Interviewer: The target is a DUF4365 domain-containing protein from Actinokineospora.

Target sequence: MVDARRVLEDRAVIRVTSLFQESGHVVQKIDGHNDFGEDLYVSFTESCRPTGYTIAVQVKGGLSYRSARGYRVRVRQHAESWRKANAPVVCVVYDPTTDLLYWANASEQLRSAVSLRSIEIPRSAVLDLASVEAFVRDLREYIDDRPAGARLG

Starting antibody Fv, with heavy (HC) and light (LC) chains each numbered sequentially: VH: QVQLVQSGAEVKKPGASVKVSCKASGYDFYEFPTSWVRQAPGQGIEWMGWIYELINSTNYAQKVQGRVTMTTDRSTSTAYMDLRSLRSDDTAVYYCAREPEFDPDSDDPDRNEEVWGQGTTVTVSS VL: DVVMTQSPLSLPVTLGQPASISCRSSQSLLDDEGDTELNWFQQRPGQSPRRLIYKVSNRDSGVPDRFSGSGSGTDFTLKISRVEAEDVGFYYCMQDVQSPHTFGGGTKVEIK

Predicted structure:
């Protein structure tokens, strides 16, 4: 039997997985110990064909991530791992009281500030079936805008 | 201030049931798991299970599986633990506790506070 | 189930002297977030248990800084740098990485 915190986190991972799979994308769960602070890889597809774009997703579930302006995830021990990741890292928070997912591009925020302690997620940044296409476009544009050396690692 | 207040002591005979209440104040108990533990006289602490109403989930220790039911009543902010088919080795002090929902990646330190009820003595004797 | 083994079972100490309590788990307490879910509880005579330390080394609010936790893997230690009269009671380690949550057998701290 799993712990109460784990049940909520598992529900969050299921909700994220279902969203991307229903949108036709490939989801790979990262099982076991997560030393890199990532739960999923999502590979975008277009007309059922791979695009070559992949993101890493860190999933959080619970009410402890709420803040006055939305949601906040502290980066602490993950900062160096997320900065060095080949794929962009996206933070997703599941709020069980709204039953909604909220997101921010963590890699983008970490690049913009030298000493960032937390990833800020606006309350308006809902990730659902209505917004997932725009989300994919945003992340593809982000990946395309990276310097060529950064794409290798 | 966060507080849990439990119902009073109970004396029961073997085969009976007991229902211990745990009333929360100072927070929305619906949003936190509530755990139940017990401590037999002169012994250590034994975990019995938790109930997490927000996600409609419960988990019971194998040792009491089948004899325990944990419920909540959100309108009164009260959690309940019902233990059936009592035996003499169920004699213990029963505690409810708010489990913290804290992650160092979060911005809400008040959710990290662990709070215990005062305990309810249940004595099972013939 | 995760077995938590404490030593010593009884720890008589002189006021003002240090005390050290060991806890060993039967398996890793590392969770999916990279945190080690090892907690220390104090139970003063006649009172409910109270958490002192969470995630190995973090003190709860209001816990004096003479209490410290350390350890890694499966071996953990609670230290009291200078024992005071109010520190008398039982101390338990506990894991909440998985259900059932399990406690160590306890260590009785008393003034000799």
């Amino acid at each position: 039997m799993v712990d109460a915190r784990r049940v909520l986190e598992d529900r969050a991972v299921i909700r994220v997985t279902s969203l991307f799979q229903e949108s036709g994308h490939v989801v790979q769960k990262i099982d076991g110990h997560n030393d890199f602070g990532e739960d999923l890889y999502v590979s975008f597809t277009e007309s059922c064909r791979p695009t070559g774009y992949t993101i890493a997703v860190q999933v959080k579930g619970g009410l402890s991530y709420r803040s006055a302006r939305g949601y906040r995830v502290r980066v602490r021990q993950h900062a160096e791992s997320w900065r060095k990741a080949n794929a962009p890292v996206v933070c997703v928070v599941y709020d069980p009281t709204t039953d909604l997912l909220y997101w921010a591009n963590a890699s983008e925020q970490l690049r913009s500030a030298v000493s960032l302690r937390s990833i800020e997620i606006p309350r308006s940044a809902v990730l659902d079936l209505a917004s997932v296409e725009a989300f994919v476009r945003d992340l593809r544009e982000y990946i395309d805008d990276r310097p060529a050396g950064a794409r290798l690692g | 201030q966060v507080q849990l207040v439990q119902s009073g002591a109970e004396v029961k005979k073997p085969g009976a049931s007991v229902k211990v209440s745990c009333k929360a104040s100072g927070y929305d108990f619906y949003e936190f798991p509530t755990s139940w533990v017990r401590q037999a006289p002169g012994q250590g602490i034994e975990w019995m299970g938790w109930i997490y109403e927000l996600i409609n989930s419960t988990n019971y220790a194998q040792k009491v599986q089948g004899r325990v039911t944990m419920t909540t009543d959100r309108s009164t902010s009260t959690a309940y633990m019902d233990l059936r088919s009592l035996r003499s080795d169920d004699t213990a002090v029963y505690y409810c506790a708010r489990e913290p929902e804290f992650d160092p990646d979060s911005d809400d330190p008040d959710r990290n506070e662990e709070v215990w009820g005062q305990g309810t003595t249940v004595t099972v004797s013939s | 189930d995760v077995v938590m083994t404490q030593s010593p079972l009884s720890l008589p100490v002189t006021l003002g002297q240090p005390a050290s309590i060991s806890c060993r788990s039967s398996q890793s307490l590392l969770d999916d977030e990279g945190d080690t879910e090892l907690n220390w509880f104090q139970q003063r005579p006649g009172q409910s248990p109270r958490r002192l330390i969470y995630k190995v080394s973090n003190r709860d609010s209001g816990v004096p800084d003479r209490f410290s936790g350390s350890g890694s893997g499966t071996d953990f230690t609670l230290k009291i740098s200078r024992v005071e009269a109010e520190d008398v009671g039982f101390y338990y380690c506990m894991q909440d990485v998985q259900s059932p949550h399990t406690f160590g057998g306890g260590t009785k701290v008393e003034i000799k």

Designer: All structures and outcomes here are computed predictions, not measurements.

Interviewer: What comes of HC Asp103 to Gly with LC Glu37 to Tyr?

Designer: Predicted affinity is far higher, making this the incumbent. In CDR-H3, Gly103 gives up aspartate's bonds to target Lys60 and Tyr65. In CDR-L1, Tyr37 trades a salt bridge with target Arg5 for packing against Val2. The pose shifts, bringing HC Pro33 and Trp50 onto target Met1, while Trp50 hydrogen-bonds to target Asp3. That hold on the N-terminus may outweigh the lost bridges, though neither substitution can be credited alone.

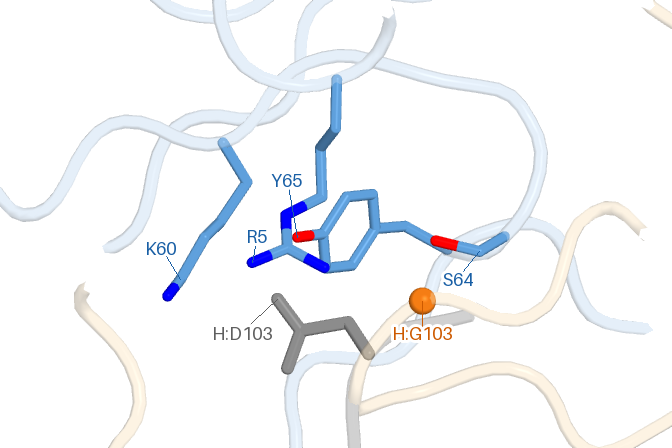
HC Asp103 to Gly near target Arg5, Lys60, Ser64 and Tyr65, with the old side chain gray, the new orange and target residues blue. Dashes in these pictures mark polar contacts in a single prediction; some don't hold up in repeat predictions, and the text doesn't count them.

Interviewer: And HC Pro104 to Glu with LC Asp35 to Trp?

Designer: The pair is predicted to be deleterious. Glu104 keeps proline's contacts with target Arg76 and adds a salt bridge, while Trp35 replaces aspartate's bridge to that arginine with packing. The bridge merely changes hands, possibly at the cost of proline's loop rigidity.

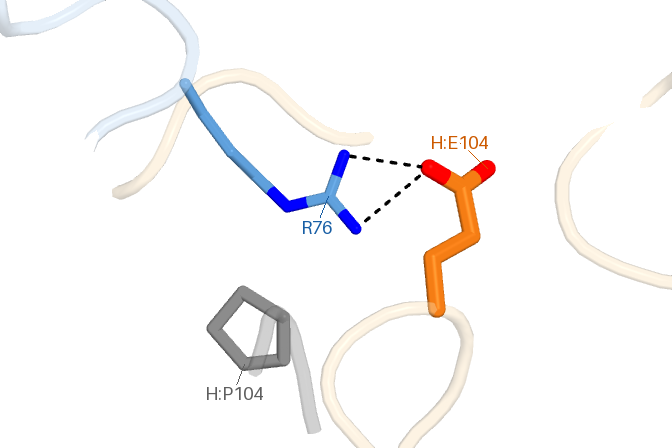
HC Pro104 to Glu beside target Arg76, with the old binder overlaid on the new pose.

Interviewer: What about LC Asp35 to Asn and LC Tyr37 to Arg?

Designer: That design is far inferior by the score. Uncharged Asn35 loses the bridge to target Arg76, and Arg37 leaves target Val2 to sit near the like-charged Arg5. HC Pro33 and Trp50 also release target Met1. Both substitutions make the loop more positive, which probably suits these arginines poorly.

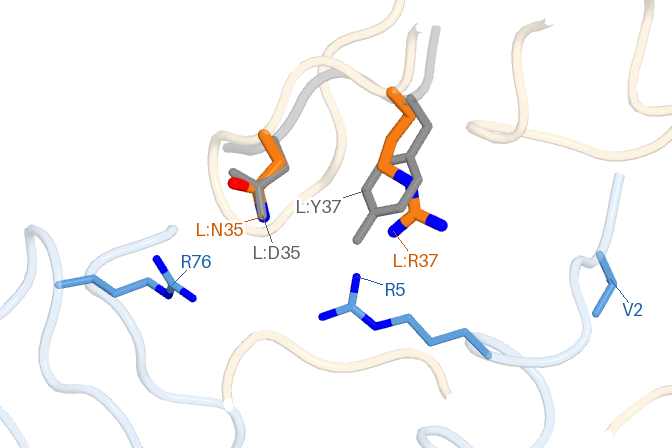
LC Tyr37 to Arg and Asp35 to Asn, with target Val2, Arg5 and Arg76.

Interviewer: How do HC Asp28 to Ile and HC Pro33 to Ile fare?

Designer: They are predicted to be beneficial and join the incumbent. Position 28 in CDR-H1 has no lasting target contact either way. Ile33 rests against target Met1 as proline did, and its branched hydrocarbon may fit methionine better. HC Ile55 also gains packing with target Arg11, but the source of the improvement is uncertain.

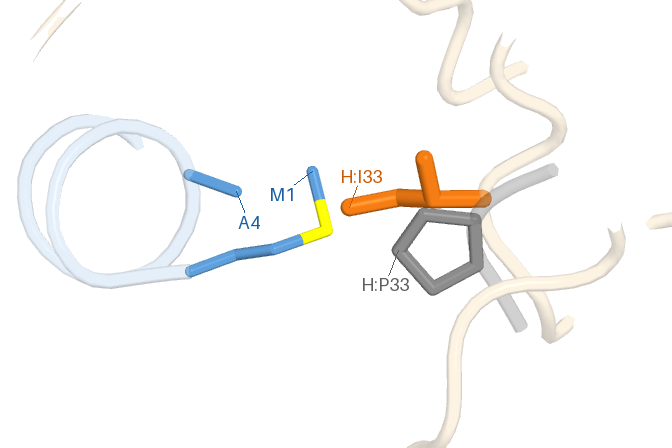
HC Pro33 to Ile, with target Met1 and Ala4.

Interviewer: Suppose we take HC Arg111 to Trp and LC Tyr37 to Leu?

Designer: Predicted affinity is lower. Trp111 removes a like-charge encounter with target Arg66 and lies against Leu63, which looks favorable. But Leu37 only grazes target Val2 and cannot make tyrosine's hydrogen bond to Arg5. Hydrophobicity alone may be insufficient there.

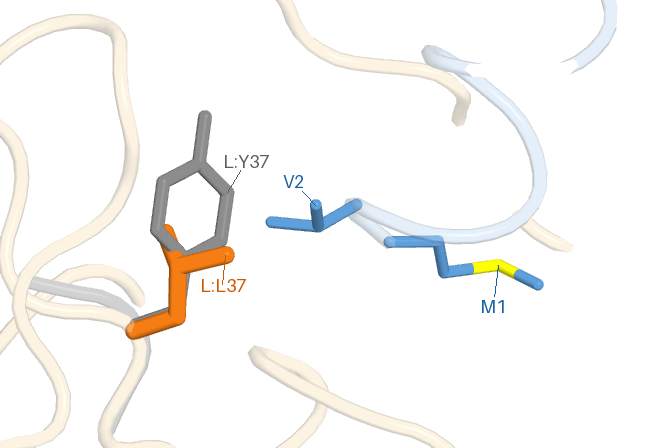
LC Tyr37 to Leu near target Met1 and Val2, with the old binder overlaid on the new pose.

Interviewer: What happens with HC Tyr52 to Ile and HC Ser106 to Thr?

Designer: The round is predicted to be neutral, so the incumbent stays. Position 52 in CDR-H2 goes from brushing target Leu8 and Leu63 to brushing Ala4. Thr106 still packs against target Ser64 but loses the backbone hydrogen bond, while HC Glu101 gains one to that residue's backbone, perhaps compensating.

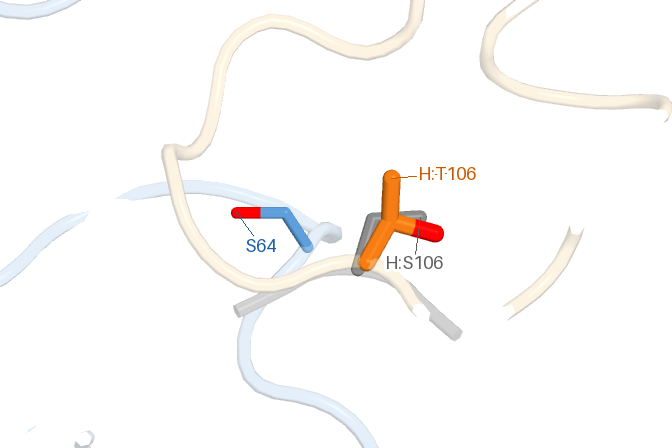
HC Ser106 to Thr beside target Ser64.

Interviewer: And HC Ile33 to Glu with HC Glu99 to Asn?

Designer: By the score, this is inferior. Both original residues pack against target Met1. Glu33 contacts target Ala4 instead, and the shorter Asn99 has no stable partner. LC Tyr37 also loses its bond to target Arg5. Taking two supports from the methionine is the likely cost.

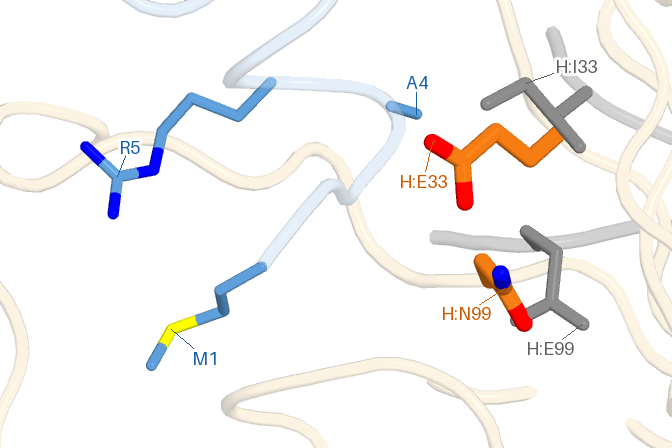
HC Ile33 to Glu and Glu99 to Asn, with target Met1, Ala4 and Arg5.

Interviewer: What do HC Glu31 to Arg and HC Leu54 to Trp do?

Designer: They lower predicted affinity. Glu31 packs against target Leu63 and pairs with Arg66, whereas Arg31 touches Thr97 and puts a positive charge near Arg66. Trp54 retains leucine's contacts with target Pro96 and Thr97 and adds a hydrogen bond to the Pro96 backbone, but leaves Leu63. Charge reversal and lost Leu63 packing may both matter.

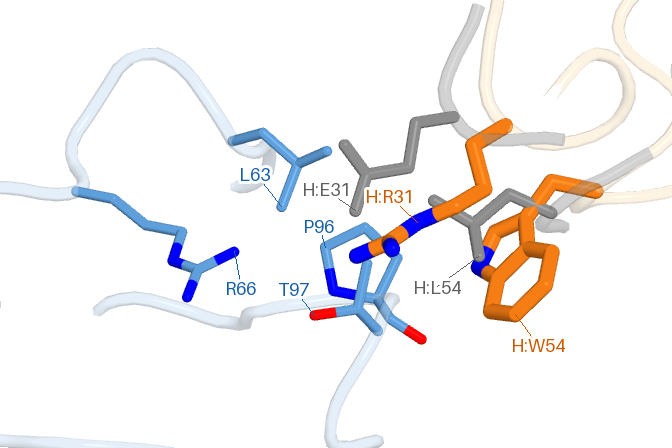
HC Leu54 to Trp and Glu31 to Arg, with target Leu63, Arg66, Pro96 and Thr97.

Interviewer: How about HC Tyr52 to Met and LC Val97 to Phe?

Designer: The score is essentially unchanged, and neither is kept. Met52 settles against target Ala4 and Leu8, where tyrosine had only glancing contact. In CDR-L3, Phe97 meets target Val2 as valine did. HC Ile55 loses target Val7 and LC Asp31 loses target Val2, so packing seems merely redistributed.

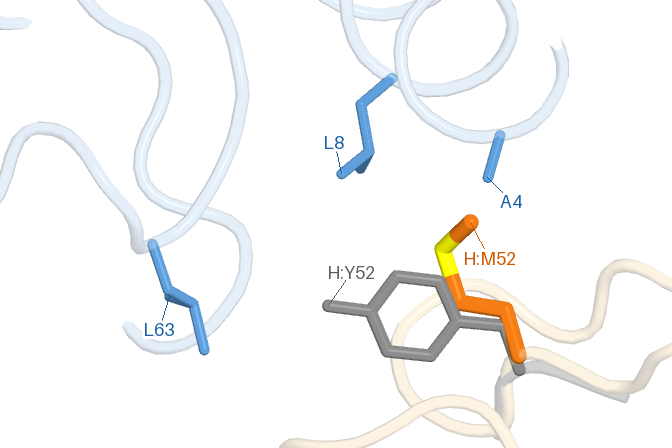
HC Tyr52 to Met, with target Ala4, Leu8 and Leu63.

Interviewer: What follows from HC Ser57 to Asn and LC Tyr37 to Lys?

Designer: The prediction is strongly deleterious. Position 57 skims the target either way. Lys37 loses tyrosine's contacts with target Val2 and Arg5, bringing like charges together instead, and HC Ile33 and Trp50 slip off target Met1. This echoes Arg37, suggesting that a cation here disturbs the hold on the N-terminus.

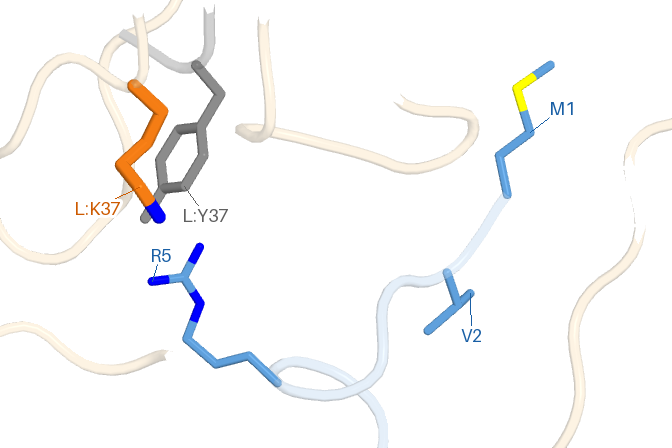
LC Tyr37 to Lys, with target Met1, Val2 and Arg5.

Interviewer: And HC Glu31 to Leu with HC Ser57 to Ala?

Designer: The incumbent is superior by the score. Leu31 preserves packing with target Leu63 but cannot form the salt bridge to Arg66. Ala57, like serine, hardly reaches target Val7 and Arg11. Together with the Arg31 result, this suggests the negative charge at 31 is useful.

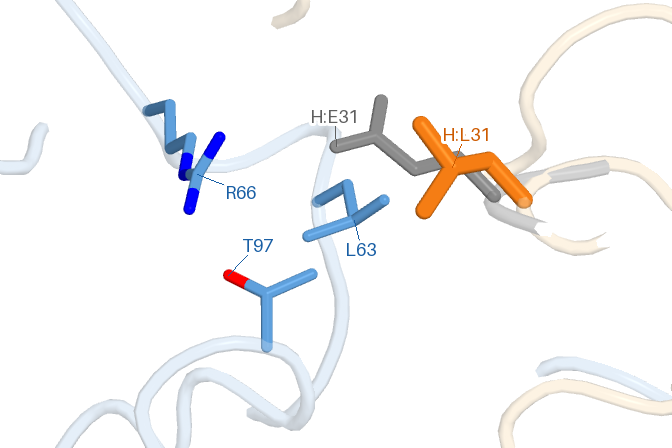
HC Glu31 to Leu, with target Leu63, Arg66 and Thr97.

Interviewer: Where do HC Thr34 to Ile and HC Glu53 to Pro lead?

Designer: To higher predicted affinity and a new incumbent. Neither position contacts the target consistently, before or after. LC Asp32 gains a backbone hydrogen bond to target Gln77, while some packing disappears elsewhere. The substitutions might steady CDR-H1 and CDR-H2, but the contacts do not explain the gain.

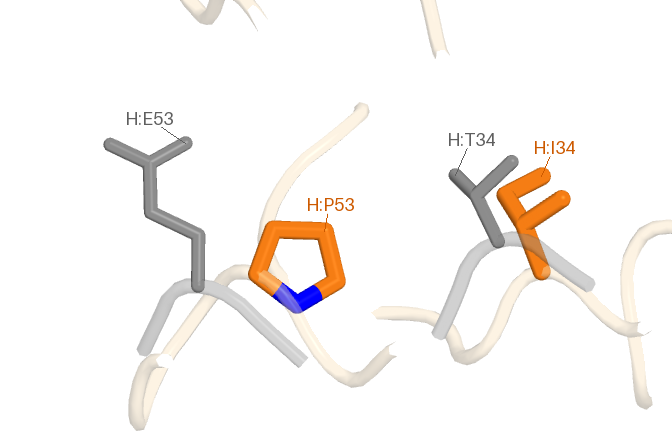
HC Thr34 to Ile and Glu53 to Pro, with no target residue close enough to draw.

Interviewer: What about HC Glu101 to Leu and LC Gly34 to Phe?

Designer: Together they are predicted to be deleterious. Leu101 keeps glutamate's contact with target Leu63 but loses Ser64. Phe34 packs against target Gln77, which glycine scarcely reached, yet LC Asp32 loses its bond there. HC Phe102 also comes away from target Arg5 and Leu8, so the new packing may displace more valuable contacts.

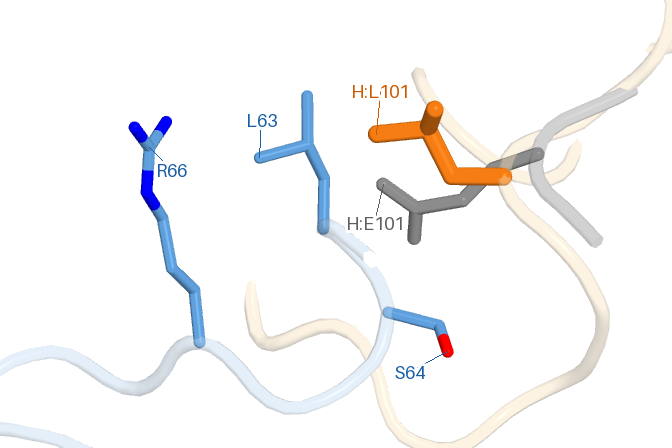
HC Glu101 to Leu, with target Leu63, Ser64 and Arg66.

Interviewer: And HC Glu99 to Leu with LC Glu33 to Arg?

Designer: Predicted affinity is much lower. Leu99 loses target Met1 despite being hydrophobic. LC Glu33 bonds to target Lys60 and His78, whereas Arg33 finds a bridge to Glu9 but sits near the positive Lys60. HC Ile33 and Trp50 again release target Met1, and the new bridge apparently cannot compensate.

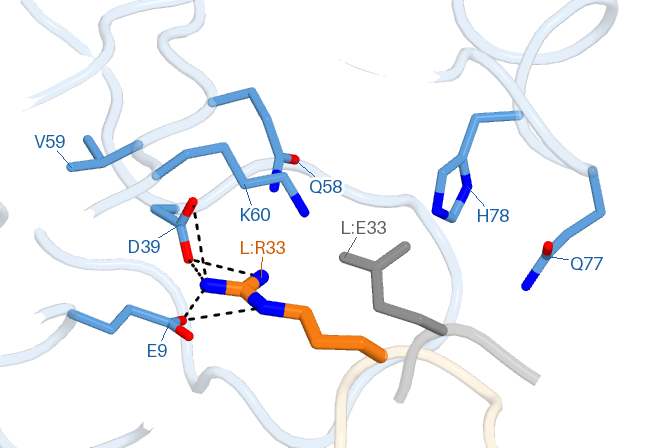
LC Glu33 to Arg, with target residues including Glu9, Lys60, Gln77 and His78.

Interviewer: Which design is best overall?

Designer: The one combining HC Asp28 to Ile, Pro33 to Ile, Thr34 to Ile, Glu53 to Pro and Asp103 to Gly with LC Glu37 to Tyr. It is far superior to the start by the score, with a confidently predicted interface.

Its sequence: VH: QVQLVQSGAEVKKPGASVKVSCKASGYIFYEFIISWVRQAPGQGIEWMGWIYPLINSTNYAQKVQGRVTMTTDRSTSTAYMDLRSLRSDDTAVYYCAREPEFGPDSDDPDRNEEVWGQGTTVTVSS VL: DVVMTQSPLSLPVTLGQPASISCRSSQSLLDDEGDTYLNWFQQRPGQSPRRLIYKVSNRDSGVPDRFSGSGSGTDFTLKISRVEAEDVGFYYCMQDVQSPHTFGGGTKVEIK

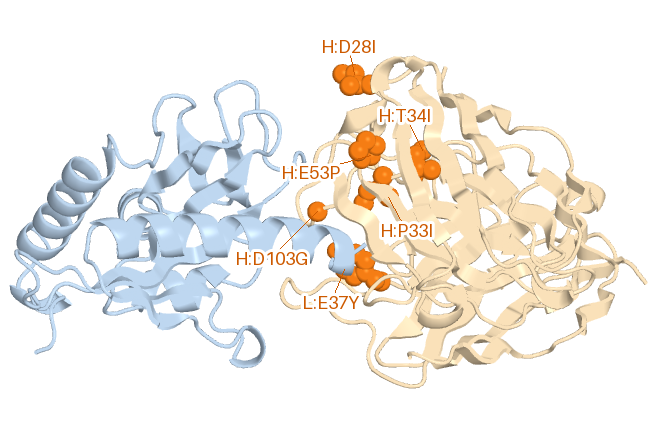
The final complex, with the target pale blue, the binder pale orange and side chains that differ from the start as orange spheres.

Interviewer: So what does this target want from a binder?

Designer: The predictions favor a close fit around its N-terminus, although paired substitutions leave individual contributions uncertain. Target Met1 takes packing from HC Ile33, Trp50 and Glu99, and Asp3 takes hydrogen bonds from HC Trp50, HC Asn59 and LC His101. Tyrosine suits LC 37, offering a ring to target Val2 and a hydrogen bond to Arg5.

The target's basic residues favor acidic partners: HC Glu31 for Arg66, HC Asp107 for Arg72 and Arg74, LC Asp31 and Asp32 for Arg5, LC Glu33 for Lys60, and LC Asp35 and HC Asp105 for Arg76. Hydrophobic HC Leu54 and Phe102 cover target Leu63 and Leu8 respectively, while HC 52 seems tolerant of different nonpolar side chains.

The predictions argue against positive charges at HC 31, LC 33 and LC 37, and against loosening the hold on target Met1, which accompanies every large setback.